The target is an ABM domain-containing protein from Arthrobacter.

Target sequence: MRSSCWSDVPLPRKKPKLILEHATLTIRPDGHEAFLAAFPQIRAHLVASRGCRSVDLYPSVDREDVYLLRVAWDTLEDHTEVFPGSEHGRAVLAELQDHVQSLDIVHFGGVPVSTSA

Starting binder sequence: NMFERFFNTIREYYAELEGLTSLTAWDRVILDVVLTYVRAFLRALRAVVAANARNNSPQVRQLRYYLREIERMLRELERLKRDDARARQ

This is the structural model for those sequences.
Amino acid sequence: MRSSCWSDVPLPRKKPKLILEHATLTIRPDGHEAFLAAFPQIRAHLVASRGCRSVDLYPSVDREDVYLLRVAWDTLEDHTEVFPGSEHGRAVLAELQDHVQSLDIVHFGGVPVSTSA
Amino acid sequence: NMFERFFNTIREYYAELEGLTSLTAWDRVILDVVLTYVRAFLRALRAVVAANARNNSPQVRQLRYYLREIERMLRELERLKRDDARARQ
Repeated sequence: MRSSCWSDVPLPRKKPKLILEHATLTIRPDGHEAFLAAFPQIRAHLVASRGCRSVDLYPSVDREDVYLLRVAWDTLEDHTEVFPGSEHGRAVLAELQDHVQSLDIVHFGGVPVSTSA
Repeated sequence: NMFERFFNTIREYYAELEGLTSLTAWDRVILDVVLTYVRAFLRALRAVVAANARNNSPQVRQLRYYLREIERMLRELERLKRDDARARQ
């Protein structure tokens, strides 16, 4: 009996490599210090996650309660399929729960348009 | 198998939102995160199911089941998002 039945299903074409996650975080008013104190744990979980290549946090210069969390991933699926069910993904959400008022996520390919010309 | 694990993960997140008539700020964060994950996954799942349209194996039948369920959840999550946006206006 074959235990690899799923591996026999044809998969679609290869997906783009190197994905940039841009997560815009709006923090509770007066919550900056607590959020920044929690961020090292958040970063540690992201860095430990499968396919994570880098994690950077940038404060907004014109919106006091806003940060950009920028995470580079090997593949989109590492972030959107593996991470949410992992210990690390659950831990990141748990750490964010007390600080984040809103979250907007967009994924970008890692190849700049200007370099293809 | 990866499809099964992800399907179960999405179901767990969806269960926290199912049936809500008003959303807290955290509920809205979870909703947007789940929508992001679901939309990315659906693209991949639709392609695999379409490539196997004439395949009646138990494995492909399972994928069709996941596809139907995920599409249903997506419609409900999108409705929640629209209803929440209207309620906040």

All structures and effects described here come from computational prediction, and none has been measured.

## Mutant 1

What does A47D, in helix 2, do to the starting binder?

Prediction: Predicted affinity is about the same. The binder's Ala47 rests against the target's Pro12, whereas aspartate finds no steady partner. New contacts elsewhere, with the target's Thr80 and Val9, may offset the loss. The starting design remains the running best.

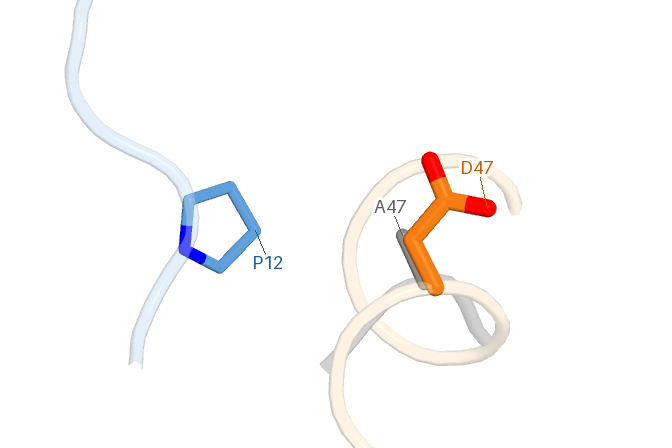
A47D beside the target's Pro12, with the old side chain in gray, the new one in orange and the target in blue. Dashes in these pictures mark polar contacts in a single prediction; the text follows the consensus of the predictions, so the two can differ.

## Mutant 2

How does the binder respond to F6P + W26Y?

Prediction: The pair is predicted to impair binding severely. In the running best, Phe6 in helix 1 touches the target's Glu81, and Trp26 in helix 2 meets the target's Leu93, Leu96 and Gln97. The mutant cannot be placed reliably. Proline may disrupt helix 1, but the two effects cannot be separated.

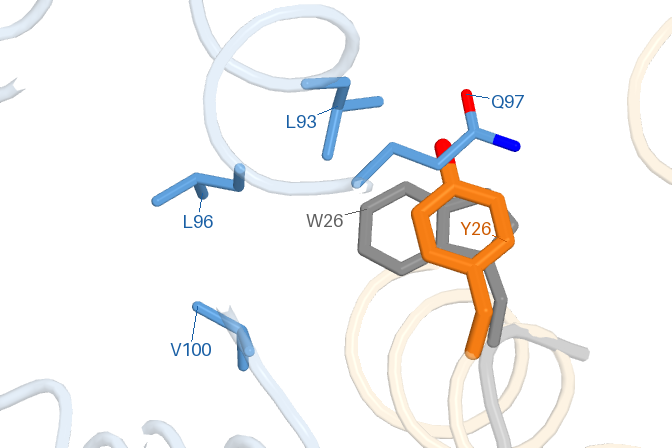
W26Y overlaid on the earlier pose, with the target's Leu93, Leu96, Gln97 and Val100.

## Mutant 3

What follows from Y37H in helix 2?

Prediction: Predicted affinity is far lower. The binder's Tyr37 lies against the target's His79, Thr80 and Pro84, and with histidine no dependable complex emerges. The smaller, more polar ring probably covers this patch poorly.

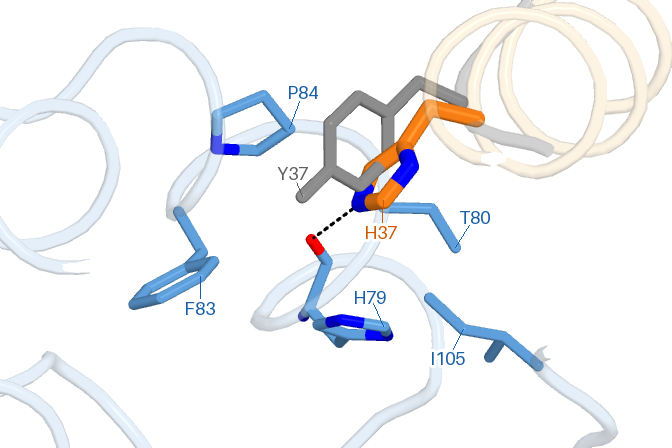
Y37H among the target's His79, Thr80, Phe83, Pro84 and Ile105.

## Mutant 4

How does Y13V in helix 1 fare?

Prediction: The predicted effect is strongly negative. The binder's Tyr13 touches the target's Pro84 and Leu93 and hydrogen-bonds to that proline's backbone. Valine lacks both the reach and the hydroxyl, which may be why the mutant's placement is uncertain.

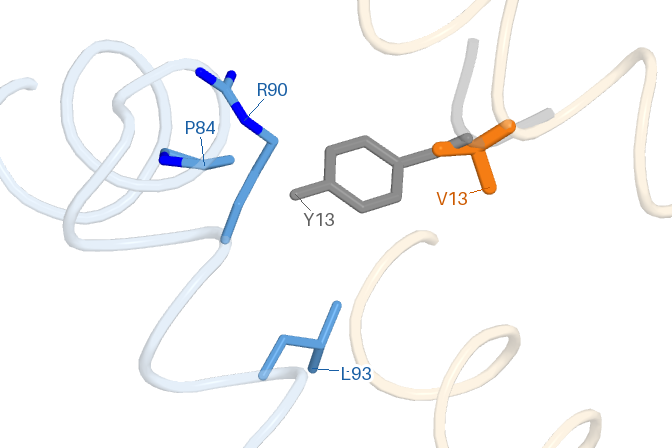
Y13V with the target's Pro84, Arg90 and Leu93.

## Mutant 5

What happens with F6H?

Prediction: Predicted affinity is much lower. The binder's Phe6 leans on the target's Glu81, but the histidine mutant gives no trustworthy arrangement to compare, so the contacts leave the cause open.

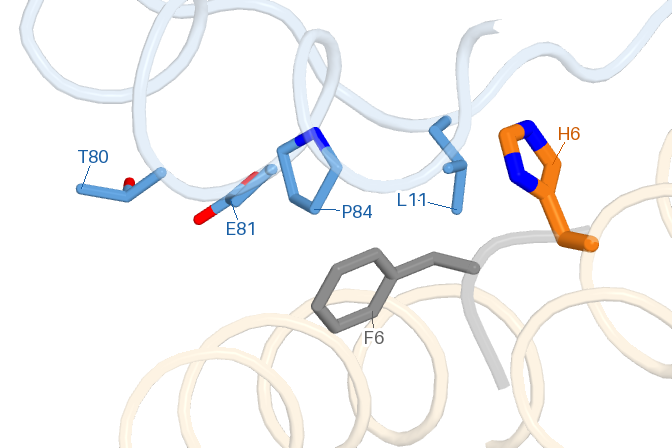
F6H with the target's Leu11, Thr80, Glu81 and Pro84.

## Mutant 6

What is the effect of F41H in helix 2?

Prediction: It is predicted to impair binding greatly. The binder's Phe41 sits against the target's Glu81, and the mutant has no reliable binding mode. A nonpolar ring may suit the carbon portion of that glutamate better.

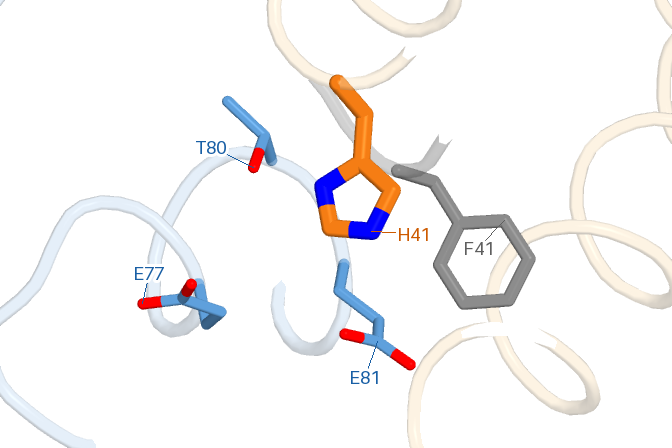
F41H near the target's Glu77, Thr80 and Glu81.

## Mutant 7

How does W26S compare with the running best?

Prediction: Predicted affinity is higher, and this mutant becomes the running best. The binder's Trp26 lay against the target's Leu93, Leu96 and Gln97; serine instead hydrogen-bonds to Gln97. The binder's Val29 also shifts from the target's Ser102 and Leu103 to Leu96 and Gln97, while the binder's Tyr37 leaves the target's His79. A small polar residue may let helix 2 settle more comfortably.

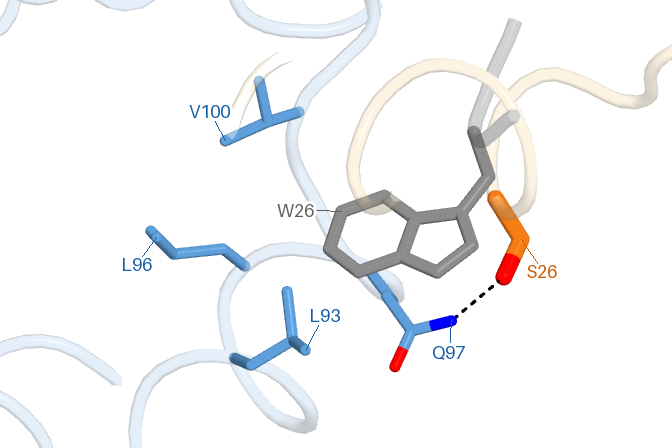
W26S with the target's Leu93, Leu96, Gln97 and Val100.

## Mutant 8

With W26S carried forward, what does Y37Q do?

Prediction: The predicted effect is large and negative. The binder's Tyr37 covers the target's Thr80 and Pro84, and glutamine yields no credible complex. Together with Y37H, this suggests that polar groups cannot replace the broad ring.

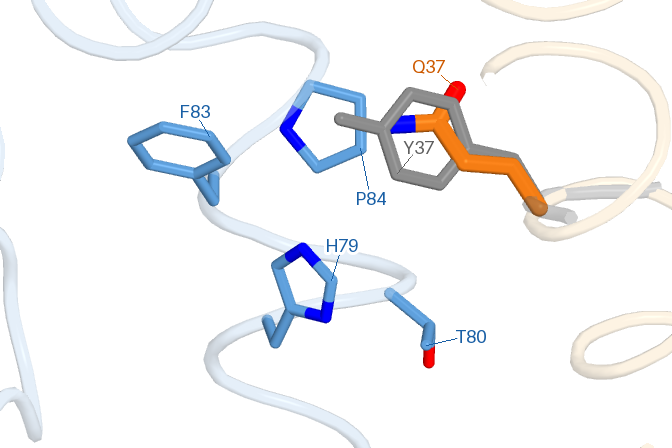
Y37Q overlaid on the earlier pose, with the target's His79, Thr80, Phe83 and Pro84.

## Mutant 9

What comes of N1V + N52M?

Prediction: Predicted affinity is essentially unchanged, and neither substitution is kept. The binder's Asn1, in the opening loop, touches the target's Trp6, while its Asn52, in helix 2, hydrogen-bonds to the backbone of the target's Pro10. Neither replacement holds a steady contact. These interactions may be dispensable, or offset by a new hydrogen bond from the binder's Arg28 to the backbone of the target's Gln101.

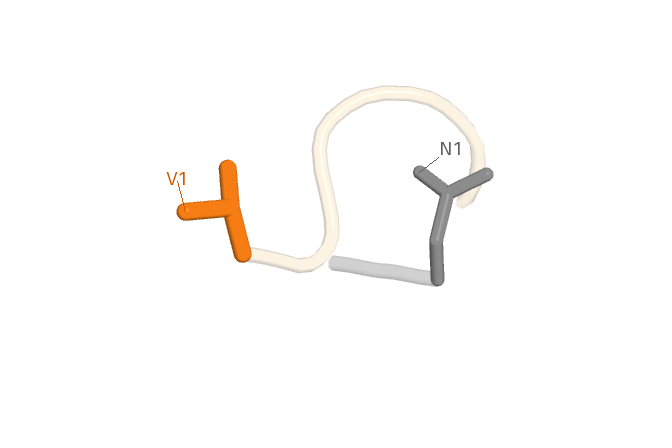
N1V with the old binder overlaid on the new pose and no target residue close enough to draw.

## Mutant 10

How does V33S in helix 2 affect the design?

Prediction: It is predicted to impair binding sharply. The binder's Val33 contacts the target's Leu93 and Leu103, while the serine mutant cannot be positioned with confidence. A small hydroxyl side chain is probably a poor match for these hydrophobic neighbors.

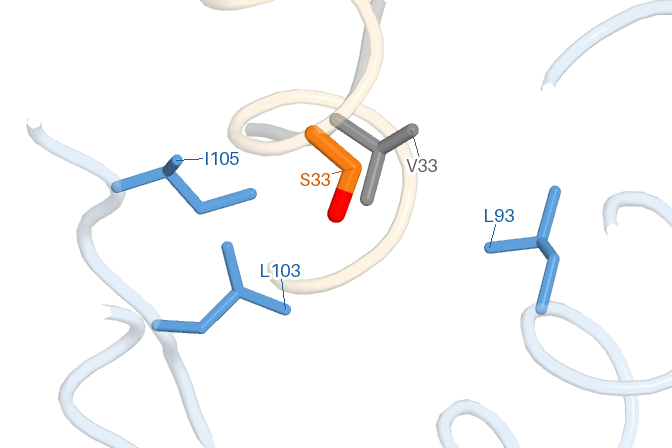
V33S overlaid on the earlier pose, with the target's Leu93, Leu103 and Ile105.

## Mutant 11

What results from T9Y + V48L?

Prediction: Predicted affinity is far lower. In binder helix 1, Thr9 touches the target's Pro84 and Gly85, but tyrosine retains only Pro84. In helix 2, leucine trades Val48's contacts with the target's Leu11 and Pro12 for Val9. The binder also loses Glu12's salt bridge to the target's Arg90 and Tyr13's hold on the target's Pro84. Added bulk may displace helix 1, though neither substitution is tested alone.

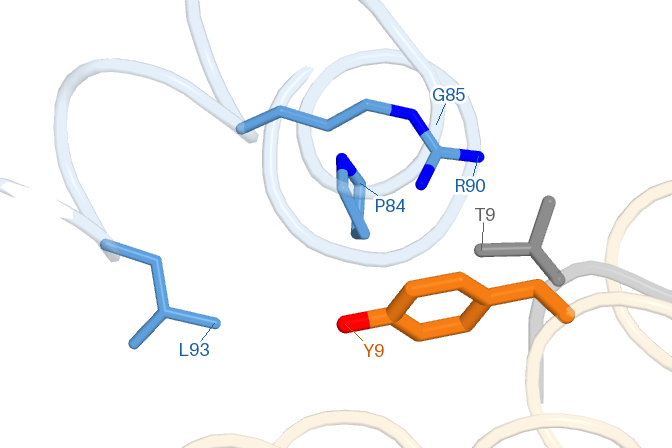
T9Y with the target's Pro84, Gly85, Arg90 and Leu93.

## Mutant 12

How does E12D + Y37Q fare?

Prediction: The predicted effect is strongly negative. In the running best, Glu12 in helix 1 pairs with the target's Arg90, and Tyr37 meets the target's Thr80 and Pro84. The mutant's placement is unresolved. Y37Q alone already carries a large predicted cost, so this says little about the shorter acid at position 12.

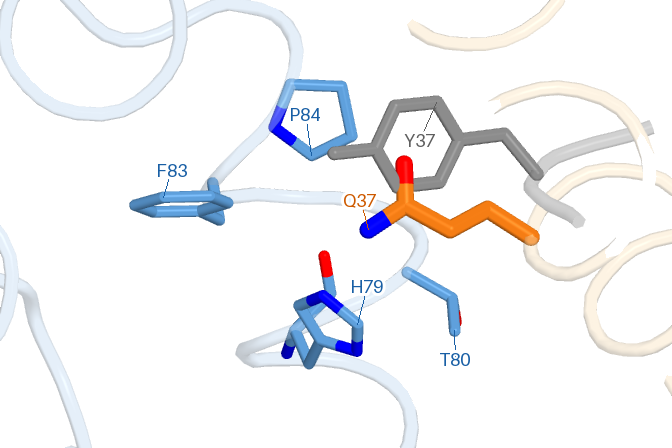
Y37Q superimposed on the earlier pose, beside the target's His79, Thr80, Phe83 and Pro84.

## Mutant 13

What do the loop substitutions N1T + N55G do?

Prediction: The predicted effect is neutral, and the running best stands. Threonine gives up Asn1's contact with the target's Trp6, and binder position 55 has no lasting contact before or after. As with N1V, the binder's first residue appears to matter little.

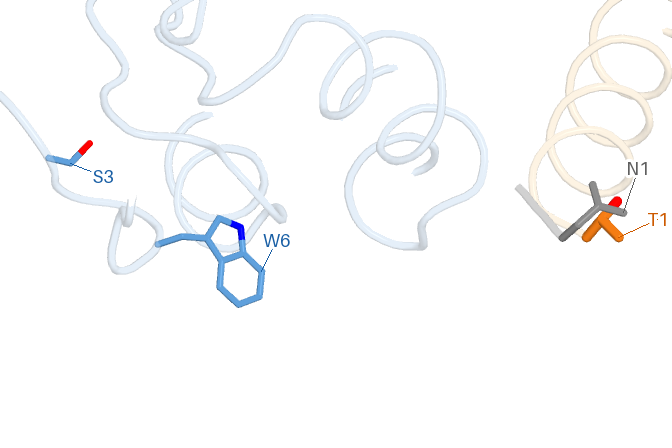
N1T near the target's Ser3 and Trp6.

## Mutant 14

What happens with D32A + A44R in helix 2?

Prediction: The pair is predicted to improve binding, and both substitutions join the running best. The binder's Ala44 only grazed the target's Glu81; arginine forms a salt bridge with it and reaches the target's Glu77. The binder's Ala32 still touches the target's Leu103 but loses aspartate's hydrogen bond to its backbone. Positive charge beside the glutamates is a plausible source of the gain, although neither substitution is isolated.

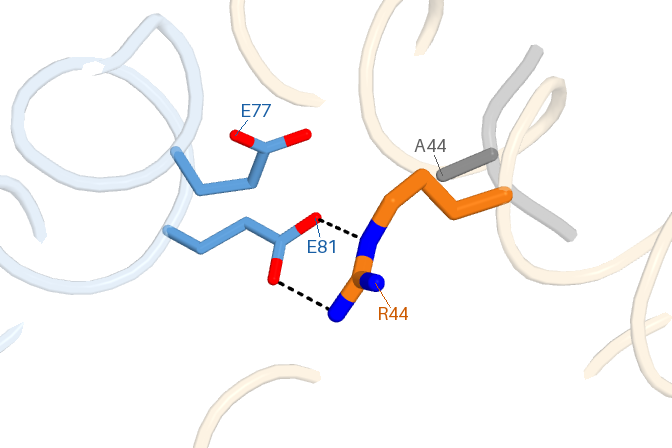
A44R with the target's Glu77 and Glu81.

## Mutant 15

What does F41H do in this new background?

Prediction: Predicted affinity is lower, though the drop is smaller than in mutant 6. Histidine keeps Phe41's contact with the target's Glu81 and adds hydrogen bonds to the target's Thr80, including its backbone. These may not repay the cost of burying a more polar ring.

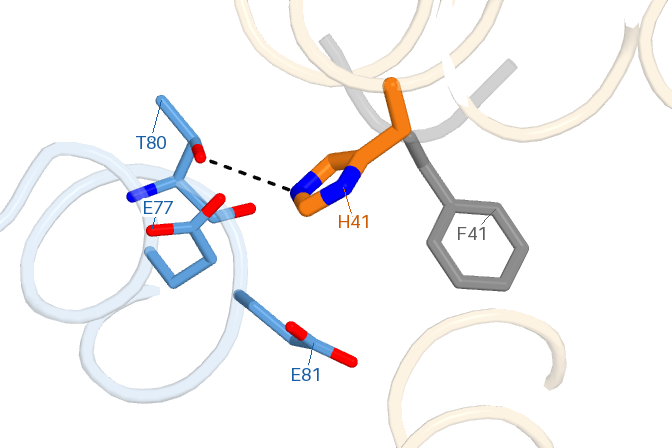
F41H beside the target's Glu77, Thr80 and Glu81.

## Mutant 16

How does the binder respond to R11A in helix 1?

Prediction: Predicted affinity holds level, and the substitution is not kept. Neither arginine nor alanine engages the target steadily here, which probably explains the tolerance.

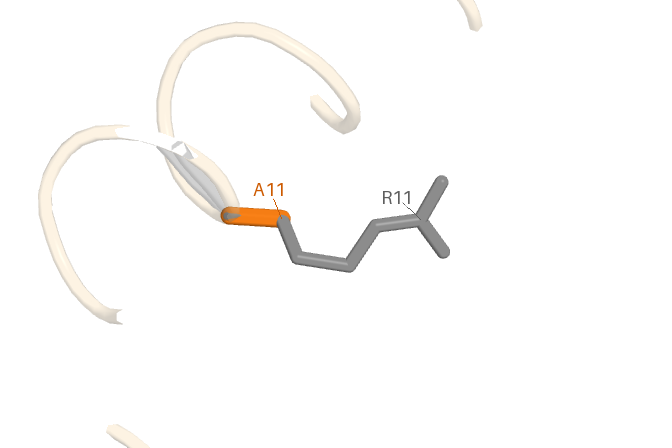
R11A, with no target residue near enough to draw.

## Mutant 17

What is the effect of V29R in helix 2?

Prediction: It is predicted to impair binding severely. The binder's Val29 nestles against the target's Leu96, Gln97 and Val100, and arginine leaves no convincing complex. A long, charged side chain probably fits this largely nonpolar site badly.

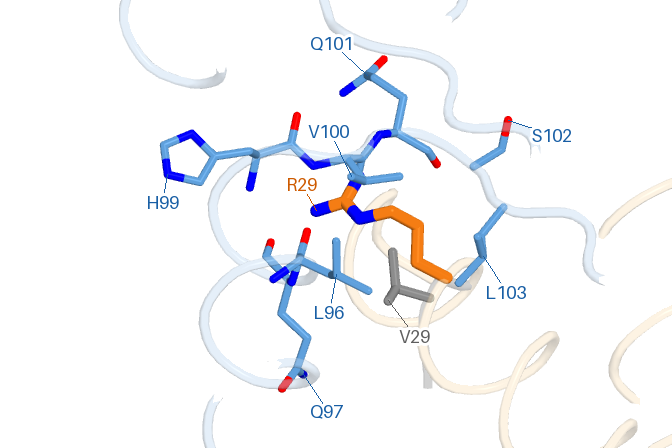
V29R overlaid on the earlier pose, with target residues including Leu96, Gln97, Val100 and Leu103.

## Mutant 18

What follows from F6T in helix 1?

Prediction: The predicted effect is positive, and the substitution is kept. Threonine preserves Phe6's contact with the target's Glu81 and adds a hydrogen bond to it. Elsewhere, the binder's Gln59 regains the target's Trp6, while the binder's Arg28 loses its bond to the target's Gln101. Given F6H, the benefit may come from a compact, well-placed hydroxyl rather than polarity in general, although the backgrounds differ.

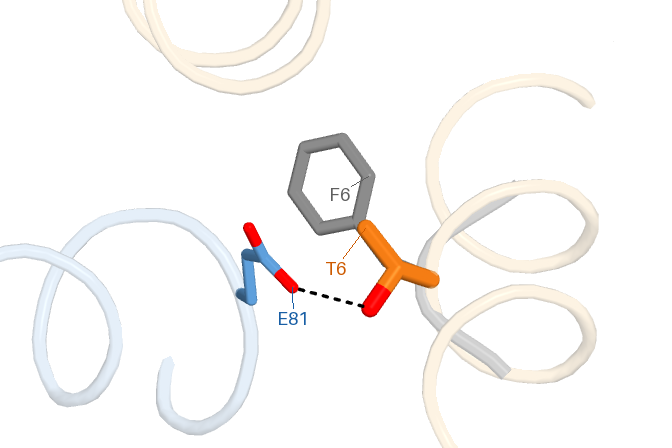
F6T beside the target's Glu81, with the old binder overlaid on the new pose.

## What this target wants

The best design overall carries F6T + W26S + D32A + A44R. Its predicted affinity is far higher than the starting binder's, and its interface is modelled with confidence.

Final binder sequence: NMFERTFNTIREYYAELEGLTSLTASDRVILAVVLTYVRAFLRRLRAVVAANARNNSPQVRQLRYYLREIERMLRELERLKRDDARARQ

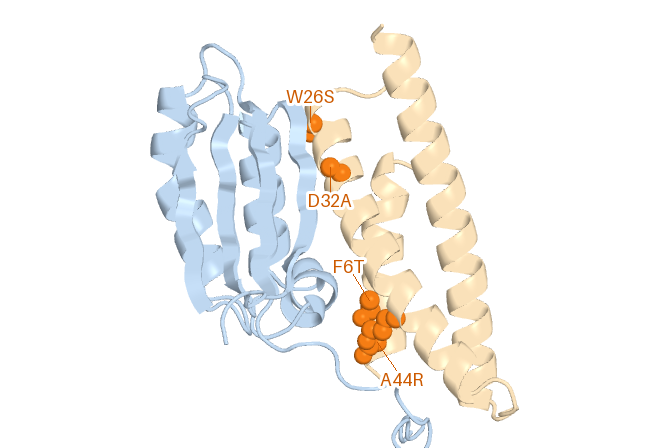
The whole final complex, with the target in pale blue, the binder in pale orange and side chains that differ from the start as orange spheres.

The predictions favor an aromatic and nonpolar center. The binder's Tyr13, Tyr37 and Phe41 cover the target surface around Thr80, Glu81 and Pro84, while its compact Val29 and Val33 meet the target's Leu93, Leu96 and Val100.

Around that center, they favor small hydroxyl side chains at binder positions 6 and 26, hydrogen-bonding to the target's Glu81 and Gln97 respectively. The best design also pairs binder Glu12 with target Arg90, and binder Arg44 with target Glu77 and Glu81, though neither charge is tested alone. Binder positions 1, 11, 47, 52 and 55 tolerate the substitutions tried.

The predictions argue against shrinking the central aromatics, placing polar or charged residues at binder positions 29 and 33, enlarging positions 9 and 48 together, and using histidine at position 6. They also disfavor histidine at position 41, even when it adds hydrogen bonds.